# Antibody Fv variants against a DUF3572 family protein from Devosiaceae

Target: MRRPMRVKLSLMCERNETLVLADAGIDYLASDPGELSLFLGATGYDVQGFRDALGSEELARAVLDYFASNEPVLLAMCANRGISVARFMGCWHANNRTM

Starting Fv, numbered sequentially along each chain: VH: EVQLVESGGGLVQPGGSLRLSCAASGFTISNAEIHWVRQAPGKGLEWVGLIYPKDGTAIYDPKFQDRATISADNSKNTAYLQMNSLRAEDTAVYYCARSYFGVLAYWGQGTLVTVSS VL: DIQMTQSPSSLSASVGDRVTITCRASRDIDNVLNWYQQKPGKAPKVLIYYTDYLDEGVPSRFSGSGSGTDYTLTISSLQPEDFATYYCLQEYGLPFTFGQGTKVEIK

Modelled complex:
């Protein structure tokens, strides 16, 4: 279903919640060198590019997209960080409604 | 193909216990979240709890927490629901379900538990 | 606990009718709401997830909408296979809670 782009803010994930969830994902990746390596390979960042992008909205979205496309990793990150999987995915879906 | 098959239902007396099994195939349960949902005859759906079998963490609706235990055996690809101190109102079909990115998308056929003297 | 109040509890409708079912949450659930269909003797089947995304294979006559505390499932033109019981489920907060269900019957 398509929604108008200028629908109420409650139909989109709030910007600060997006950044909070992305920061949790980043912390997980930083603590797991193997998973970080897979993230860098999937997104095209190198280590320095990843560091330079910290705090950016572009990296935040790339991080959310990475976890939203790989359920086993999403579950592991959410368990490690104490995050509700359904709320993470709800935010991801809200951010992708602008179509 | 993702499948879940519940077993272990049947007739039990009030005050009794039983252990339900949820045998999974087509996926590895340690990569998933497994939920238990029940439905009393002619009534609605009721969430019981979940397990993340990779680390064994289980979360329950508080009304079951004192008498329910959700567990998993990863080597058997099977999750379990143990219920103790059963009462007539625990009569229900018990389903297990696998989440898919947080959505309860794959369900077993259910197993009927009847609590009657 | 987040209470989900579903209405109506039952309805009678004819093939071709537009059907609207509502769920109201006792607090804002930020669109973390799914809709399920259940036929007698069968497990529930997810129709709609996160308010308005149709699950794969679900006919386009099903749609979802809502925000905050108020959510709606709509069937634009009821078909014979749509006579079933429908449930909403919130997964915003623990414990996860279903609405009490809406039975859709042949008029």
């Amino acid at each position: 279903m398509r929604r108008p782009m200028r629908v109420k803010l409650s139909l989109m994930c709030e910007r600060n919640e997006t950044l909070v969830l992305a920061d949790a994902g980043i912390d997980y990746l930083a603590s797991d060198p193997g998973e970080l390596s897979l993230f860098l390979g999937a997104t095209g960042y190198d280590v320095q590019g990843f560091r330079d992008a910290l705090g950016s909205e572009e990296l935040a979205r790339a991080v959310l997209d990475y976890f939203a496309s790989n359920e086993p990793v999403l579950l592991a990150m959410c368990a490690n960080r104490g995050i509700s999987v359904a709320r993470f995915m709800g935010c991801w879906h809200a951010n992708n409604r602008t179509m | 193909e993702v499948q879940l098959v519940e077993s272990g239902g049947g007739l039990v007396q009030p005050g009794g216990s039983l252990r339900l099994s949820c045998a999974a195939s087509g996926f590895t349960i340690s990569n998933a979240e497994i939920h238990w949902v029940r439905q009393a005859p002619g009534k609605g759906l009721e969430w019981v709890g979940l397990i993340y079998p990779k680390d064994g963490t289980a979360i329950y609706d508080p009304k079951f927490q004192d008498r329910a235990t959700i567990s998993a055996d990863n080597s058997k690809n099977t999750a379990y629901l143990q219920m103790n101190s059963l009462r007539a109102e625990d009569t229900a079909v018990y389903y297990c379900a696998r989440s898919y990115f947080g959505v309860l998308a794959y369900w077993g056929q259910g197993t009927l538990v009847t609590v009657s003297s | 606990d987040i209470q989900m109040t579903q209405s109506p509890s039952s309805l009678s409708a004819s093939v071709g009718d537009r059907v609207t079912i509502t769920c109201r949450a006792s607090r804002d659930i930020d669109n973390v709401l799914n809709w399920y269909q259940q036929k007698p003797g069968k497990a529930p089947k997810v129709l709609i997830y996160y308010t308005d995304y149709l699950d794969e294979g679900v006919p386009s006559r099903f749609s979802g909408s809502g925000s905050g505390t108020d959510y709606t499932l709509t069937i634009s033109s009821l078909q014979p296979e749509d006579f079933a019981t429908y449930y909403c489920l919130q997964e915003y907060g623990l414990p996860f809670t279903f609405g009490q269900g809406t039975k859709v019957e042949i008029k």

All structures and binding changes here were computed, with nothing measured experimentally.

## 1. VH Y52L and VL V32E/Y92W

VH Tyr52, in CDR-H2, lay against target Leu75, Ala76 and Ala79, hydrogen-bonding to the Ala76 backbone. VL Val32 touched Ala86 and Arg87, and VL Tyr92 hydrogen-bonded to Arg87.

Predicted affinity decreased sharply. The pose shifted and both hydrogen bonds disappeared, although VL Glu32 formed a salt bridge with Arg87. That charge pair apparently could not compensate for the altered fit.

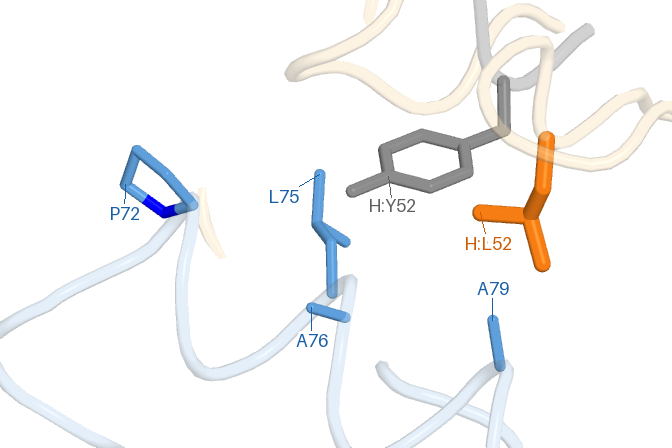
VH Y52L near Leu75, Ala76 and Ala79, with the old side chain gray, the new one orange and target residues blue. These views use one predicted model apiece and draw its polar contacts as dashes; the discussion ignores those that don't recur across predictions.

## 2. VH E33D/F101I and VL Y50F

VH Phe101, in CDR-H3, covered target residues Ala68 through Glu71, Leu74 and Met89. VH Glu33 grazed Leu75 and Val85, while VL Tyr50 contacted Ala86, Met89, Gly90, His93 and Arg97.

The variant showed a large decrease in predicted affinity. Asp33 and Phe50 preserved their contacts, but Ile101 reached only Glu71 and Met89. Its branched shape may have fitted poorly, though it was not tested alone.

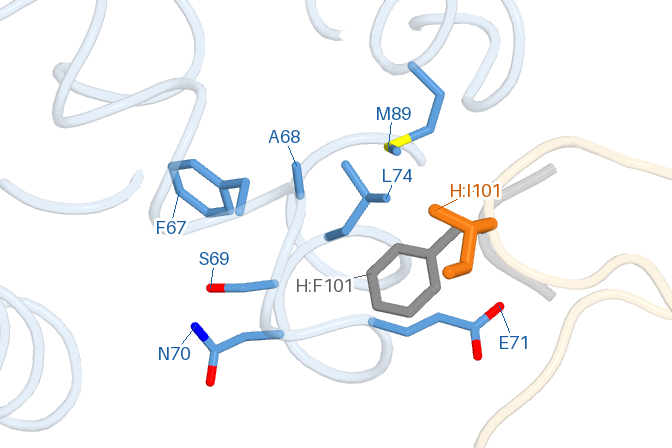
VH F101I beside target Ala68, Glu71, Leu74 and Met89.

## 3. VL D52N/Y53S

In CDR-L2, Asp52 formed a salt bridge with target Arg97, and Tyr53 leaned on His93 and Arg97.

Predicted affinity was essentially unchanged. Asn52 hydrogen-bonded to Arg97 and Ser53 to His93, suggesting that neutral polar groups sufficed here.

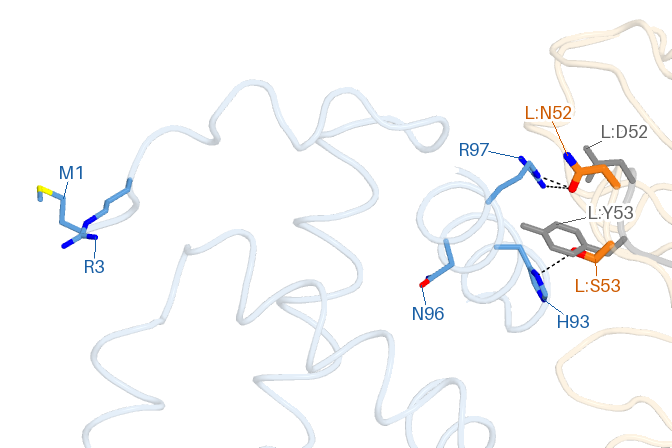
VL D52N/Y53S near target His93 and Arg97.

## 4. VH Y52D and VL Y49F

These replacements removed the VH Tyr52 ring from target Leu75, Ala76 and Ala79, and the hydroxyl from VL framework Tyr49, which touched His93.

Predicted affinity decreased steeply, and no reliable binding mode emerged. New contacts could not be assessed, but a carboxylate would plausibly be unwelcome on that nonpolar patch.

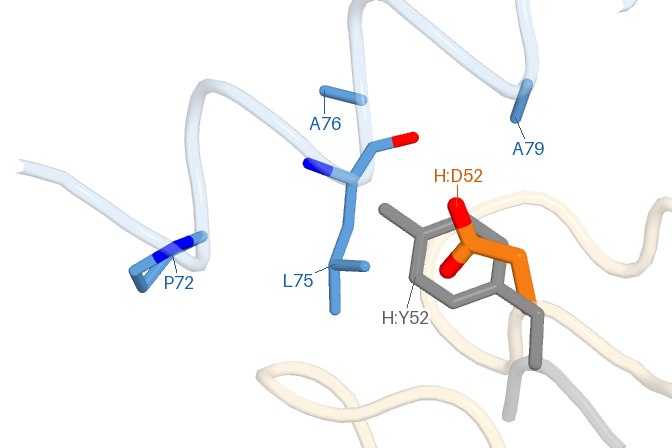
VH Y52D with target Pro72, Leu75, Ala76 and Ala79.

## 5. VH Y52F and VL L94Y

Here VH Tyr52 gave up the hydroxyl that bonded to the target's Ala76 backbone. VL Leu94, in CDR-L3, had no consistent contact.

Predicted affinity increased, and this variant became the current lead. Phe52 rested on Leu75, Ala79 and Val85, while Tyr94 reached Ser84. VL Glu91 and Phe96 also engaged Ser84, and VH Glu33 settled against Leu75. The hydroxyl was evidently dispensable, and the added packing from either replacement could have helped.

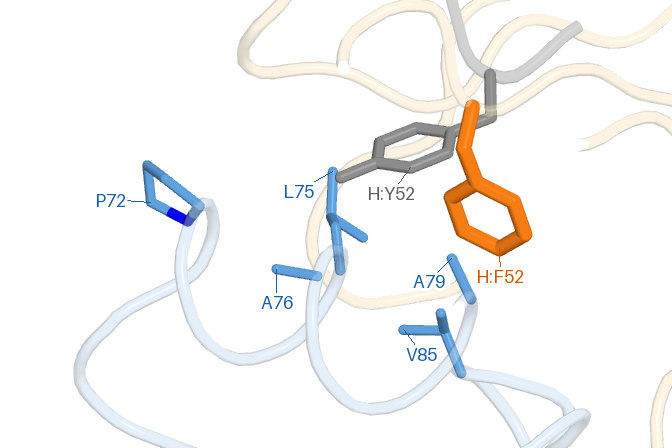
VH Y52F among target Leu75, Ala76, Ala79 and Val85.

## 6. VH A32Y/D55N

Both original residues were marginal contacts, Ala32 in CDR-H1 with target Leu75 and Asp55 in CDR-H2 with Ala79.

A large decrease in predicted affinity followed. Asn55 stayed peripheral, but Tyr32 pressed against Glu71, which lost its salt bridge to VH Arg98. The ring probably crowded out that pairing.

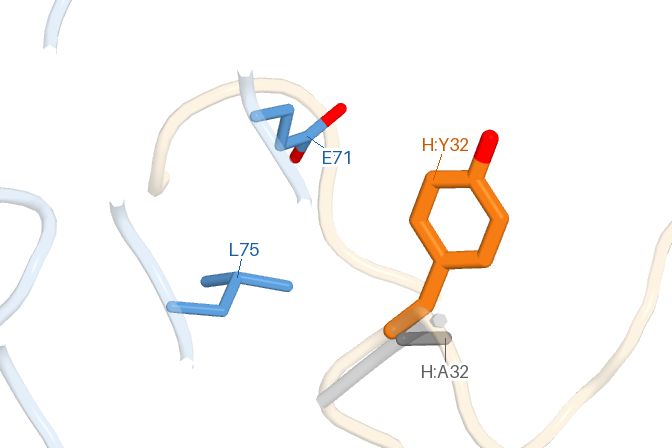
VH A32Y near target Glu71 and Leu75.

## 7. VL E91Y/F96Y

In CDR-L3, Glu91 touched target Ala86 and made a backbone hydrogen bond with Ser84, which Phe96 also contacted.

Predicted affinity decreased markedly. Tyr91 retained Ala86, but both Ser84 interactions vanished, as did VH Phe52's contact with Val85. The extra bulk may have prevented close approach to this stretch.

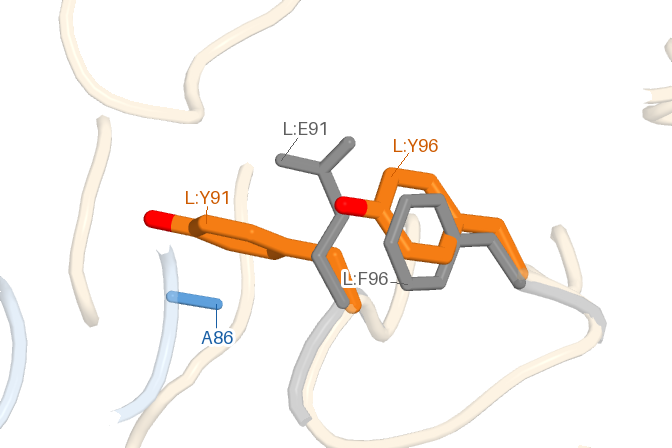
VL E91Y/F96Y near target Ala86, with the earlier binder overlaid on the variant's pose.

## 8. VH F52Y and VL E91W

VH Phe52, lying on target Leu75, Ala79 and Val85, reverted to tyrosine. Tryptophan replaced VL Glu91, the neighbor of Ser84 and Ala86.

The decrease in predicted affinity was large. Tyr52 regained its Ala76 bond but left Val85, and Trp91 lacked the Ser84 bond. The pose shifted, costing VL contacts with Arg87. Together with variant 7, this suggested little room for a ring at VL 91.

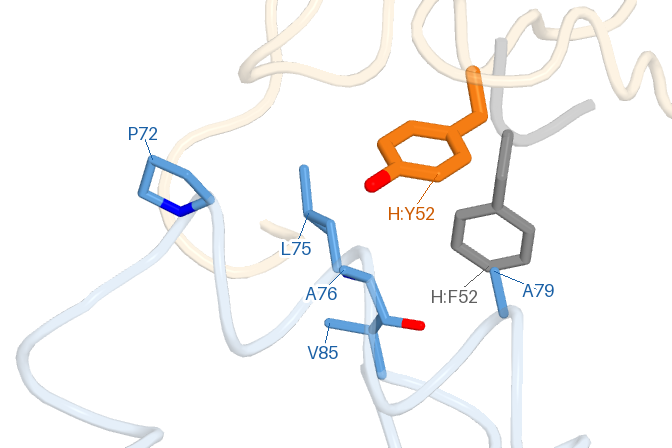
VH F52Y beside target Leu75, Ala76, Ala79 and Val85.

## 9. VH F101R and VL Y50E

Charges replaced two aromatics: VH Phe101, against target Ala68, Glu71, Leu74 and Met89, and VL Tyr50, against Gly90 and His93.

Predicted affinity decreased drastically. The Fv docked differently, with Arg101 by Met5 and Met99, and Glu50 by Arg6. Burying these charges at the original site was presumably too costly.

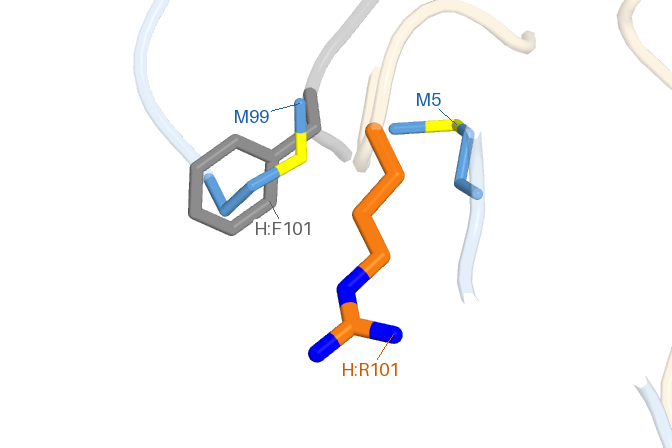
VH F101R near target Met5 and Met99, with the earlier binder overlaid on the variant's pose.

## 10. VH N31E/F52Q/S99R

Asn31 had touched target Pro72, Phe52 had covered Leu75, Ala79 and Val85, and Ser99 had brushed Glu71.

This combination brought a steep decrease in predicted affinity, with no trustworthy docking arrangement. Polar Gln52 was a plausible cause, echoing Asp52, but the two added charges could also have contributed.

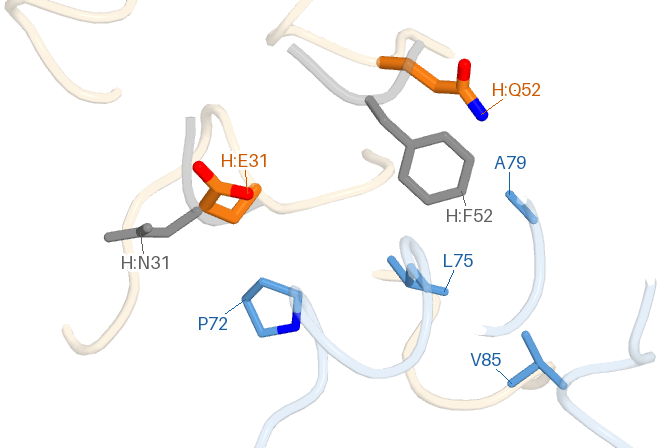
VH N31E/F52Q with target Pro72, Leu75, Ala79 and Val85.

## 11. VL Y50K/Y92E

Tyr50 sat on target Gly90 and His93, and Tyr92 on Arg87.

Predicted affinity decreased, though less severely than in variant 10. Lys50 kept only Gly90, and Glu92 hardly reached Arg87 despite its complementary charge. Reduced packing at both sites was the likely reason.

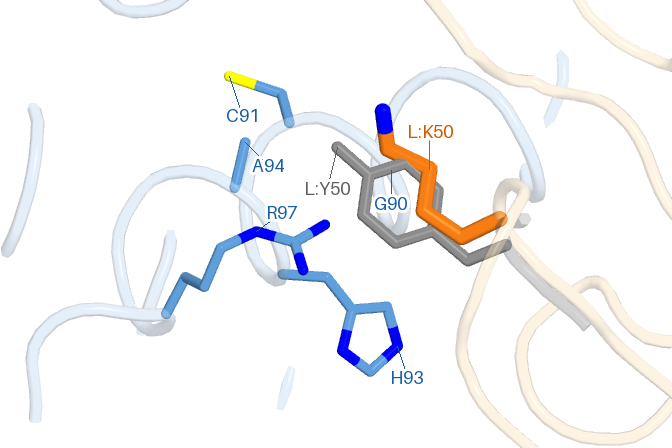
VL Y50K near target Gly90 and His93.

## 12. VH T57Y/Y100R

Thr57 only skimmed target Ala79, and Tyr100 only skimmed Glu71.

There was no appreciable change in predicted affinity. Tyr57 made fuller contact with Ala79, while Arg100 formed no salt bridge with Glu71. Both positions seemed peripheral, and the current lead stayed.

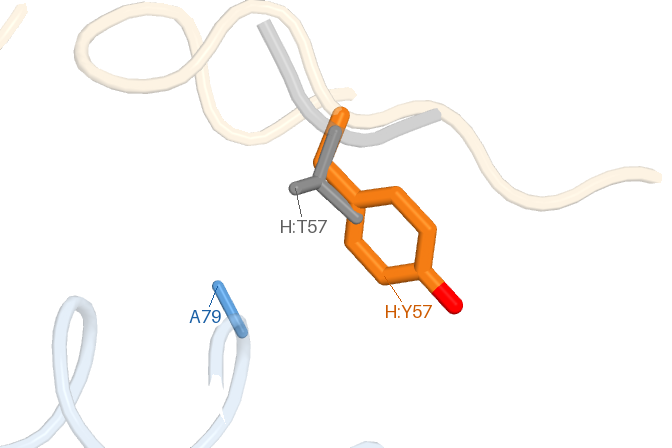
VH T57Y beside target Ala79.

## 13. VH S99A/Y100H and VL D30L

VH Ser99 and Tyr100 had slight contact with target Glu71. VL Asp30, in CDR-L1, sat close to the likewise negative Glu17.

Predicted affinity increased, making this the current lead. Ala99 and His100 remained marginal, whereas Leu30 packed against Glu17, and VH Glu33 gained Val85. Trading charge repulsion for packing was the simplest explanation, although the VH replacements may have helped.

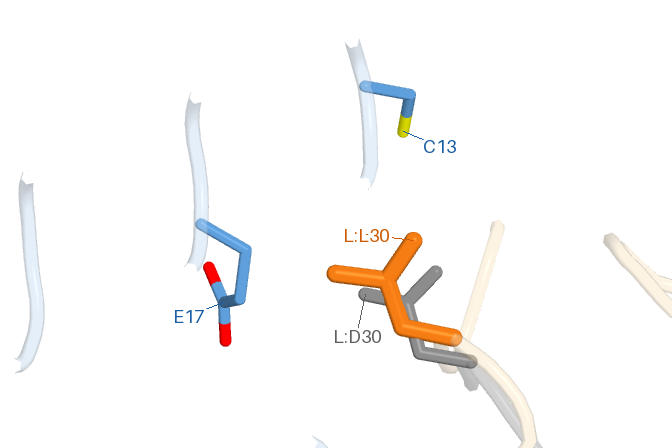
VL D30L near target Cys13 and Glu17.

## 14. VH F101L and VL D52W/Y92L

VH Phe101 contacted target Glu71, Leu74 and Met89. VL Asp52 paired with Arg97, and VL Tyr92 hydrogen-bonded to Arg87.

Predicted affinity held about level, so the current lead remained. Leu101 lost Leu74 but kept Met89 and its backbone bond to Glu71, which gained a hydrogen bond from VH His100. Trp52 and Leu92 packed against their respective arginines, perhaps offsetting the lost polar interactions. Why leucine fared better than isoleucine at VH 101 was unclear, since their contacts matched and the accompanying replacements differed.

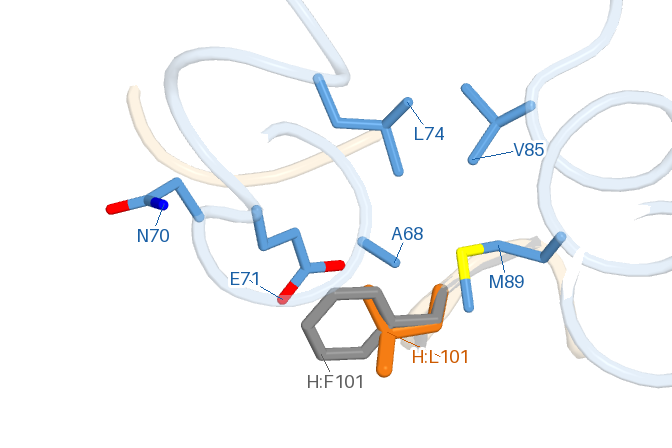
VH F101L among target Glu71, Leu74 and Met89.

## 15. VH G102Y and VL L30T/V32S

VH Gly102, in CDR-H3, lay just within reach of target Val85 and Ala86. VL Leu30 touched Glu17, and VL Val32 touched Ala86 and Arg87.

Predicted affinity decreased substantially. Tyr102 reached Leu74, Val85, Ala86 and Met89, but the pose shifted and VH contacts with Pro72 and Leu75 were lost. The ring may have acted as a wedge, while the polar Thr30 and Ser32 retained little contact.

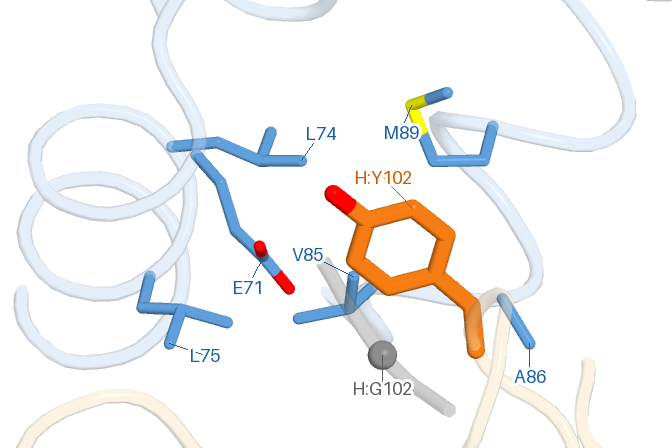
VH G102Y among target Leu74, Val85, Ala86 and Met89.

## What the predictions favor

Variant 13 was best overall, carrying VH Y52F/S99A/Y100H and VL D30L/L94Y. Its interface was modelled confidently, with a large increase in predicted affinity over the start.

Final Fv: VH: EVQLVESGGGLVQPGGSLRLSCAASGFTISNAEIHWVRQAPGKGLEWVGLIFPKDGTAIYDPKFQDRATISADNSKNTAYLQMNSLRAEDTAVYYCARAHFGVLAYWGQGTLVTVSS VL: DIQMTQSPSSLSASVGDRVTITCRASRDILNVLNWYQQKPGKAPKVLIYYTDYLDEGVPSRFSGSGSGTDYTLTISSLQPEDFATYYCLQEYGYPFTFGQGTKVEIK

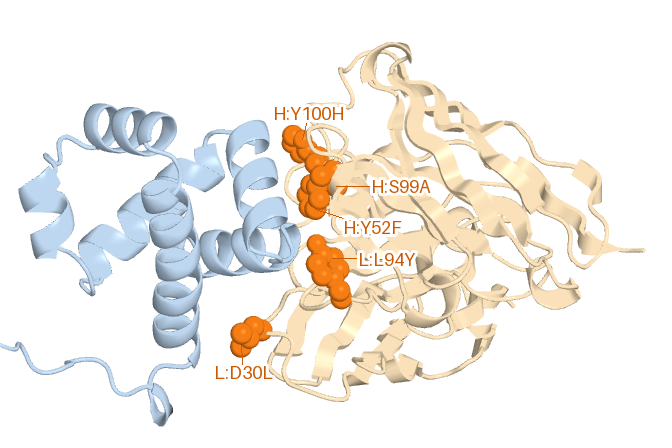
The final complex, with the target pale blue, the binder pale orange and side chains that differ from the start as orange spheres.

Most inferences rested on combined replacements, but the predictions favored hydrophobic coverage of the target's helices: phenylalanine at VH 52 on Leu75, Ala79 and Val85, phenylalanine or possibly leucine at VH 101 by Met89, and tyrosine at VL 50 on Gly90 and His93. They also favored VH Arg98 paired with Glu71, and VL Glu91, Tyr94 and Phe96 around Ser84.

At the edges, leucine at VL 30 suited Glu17, while valine at VL 32 and tyrosine or leucine at VL 92 suited Arg87. VL 52 and 53 and VH 57 and 100 appeared tolerant.

The changes to avoid, by these predictions, were charges at VH 52, VH 101 or VL 50, an acid facing Glu17, and bulky rings at VH 32, VH 102 or VL 91, where new contacts or extra size came with losses elsewhere.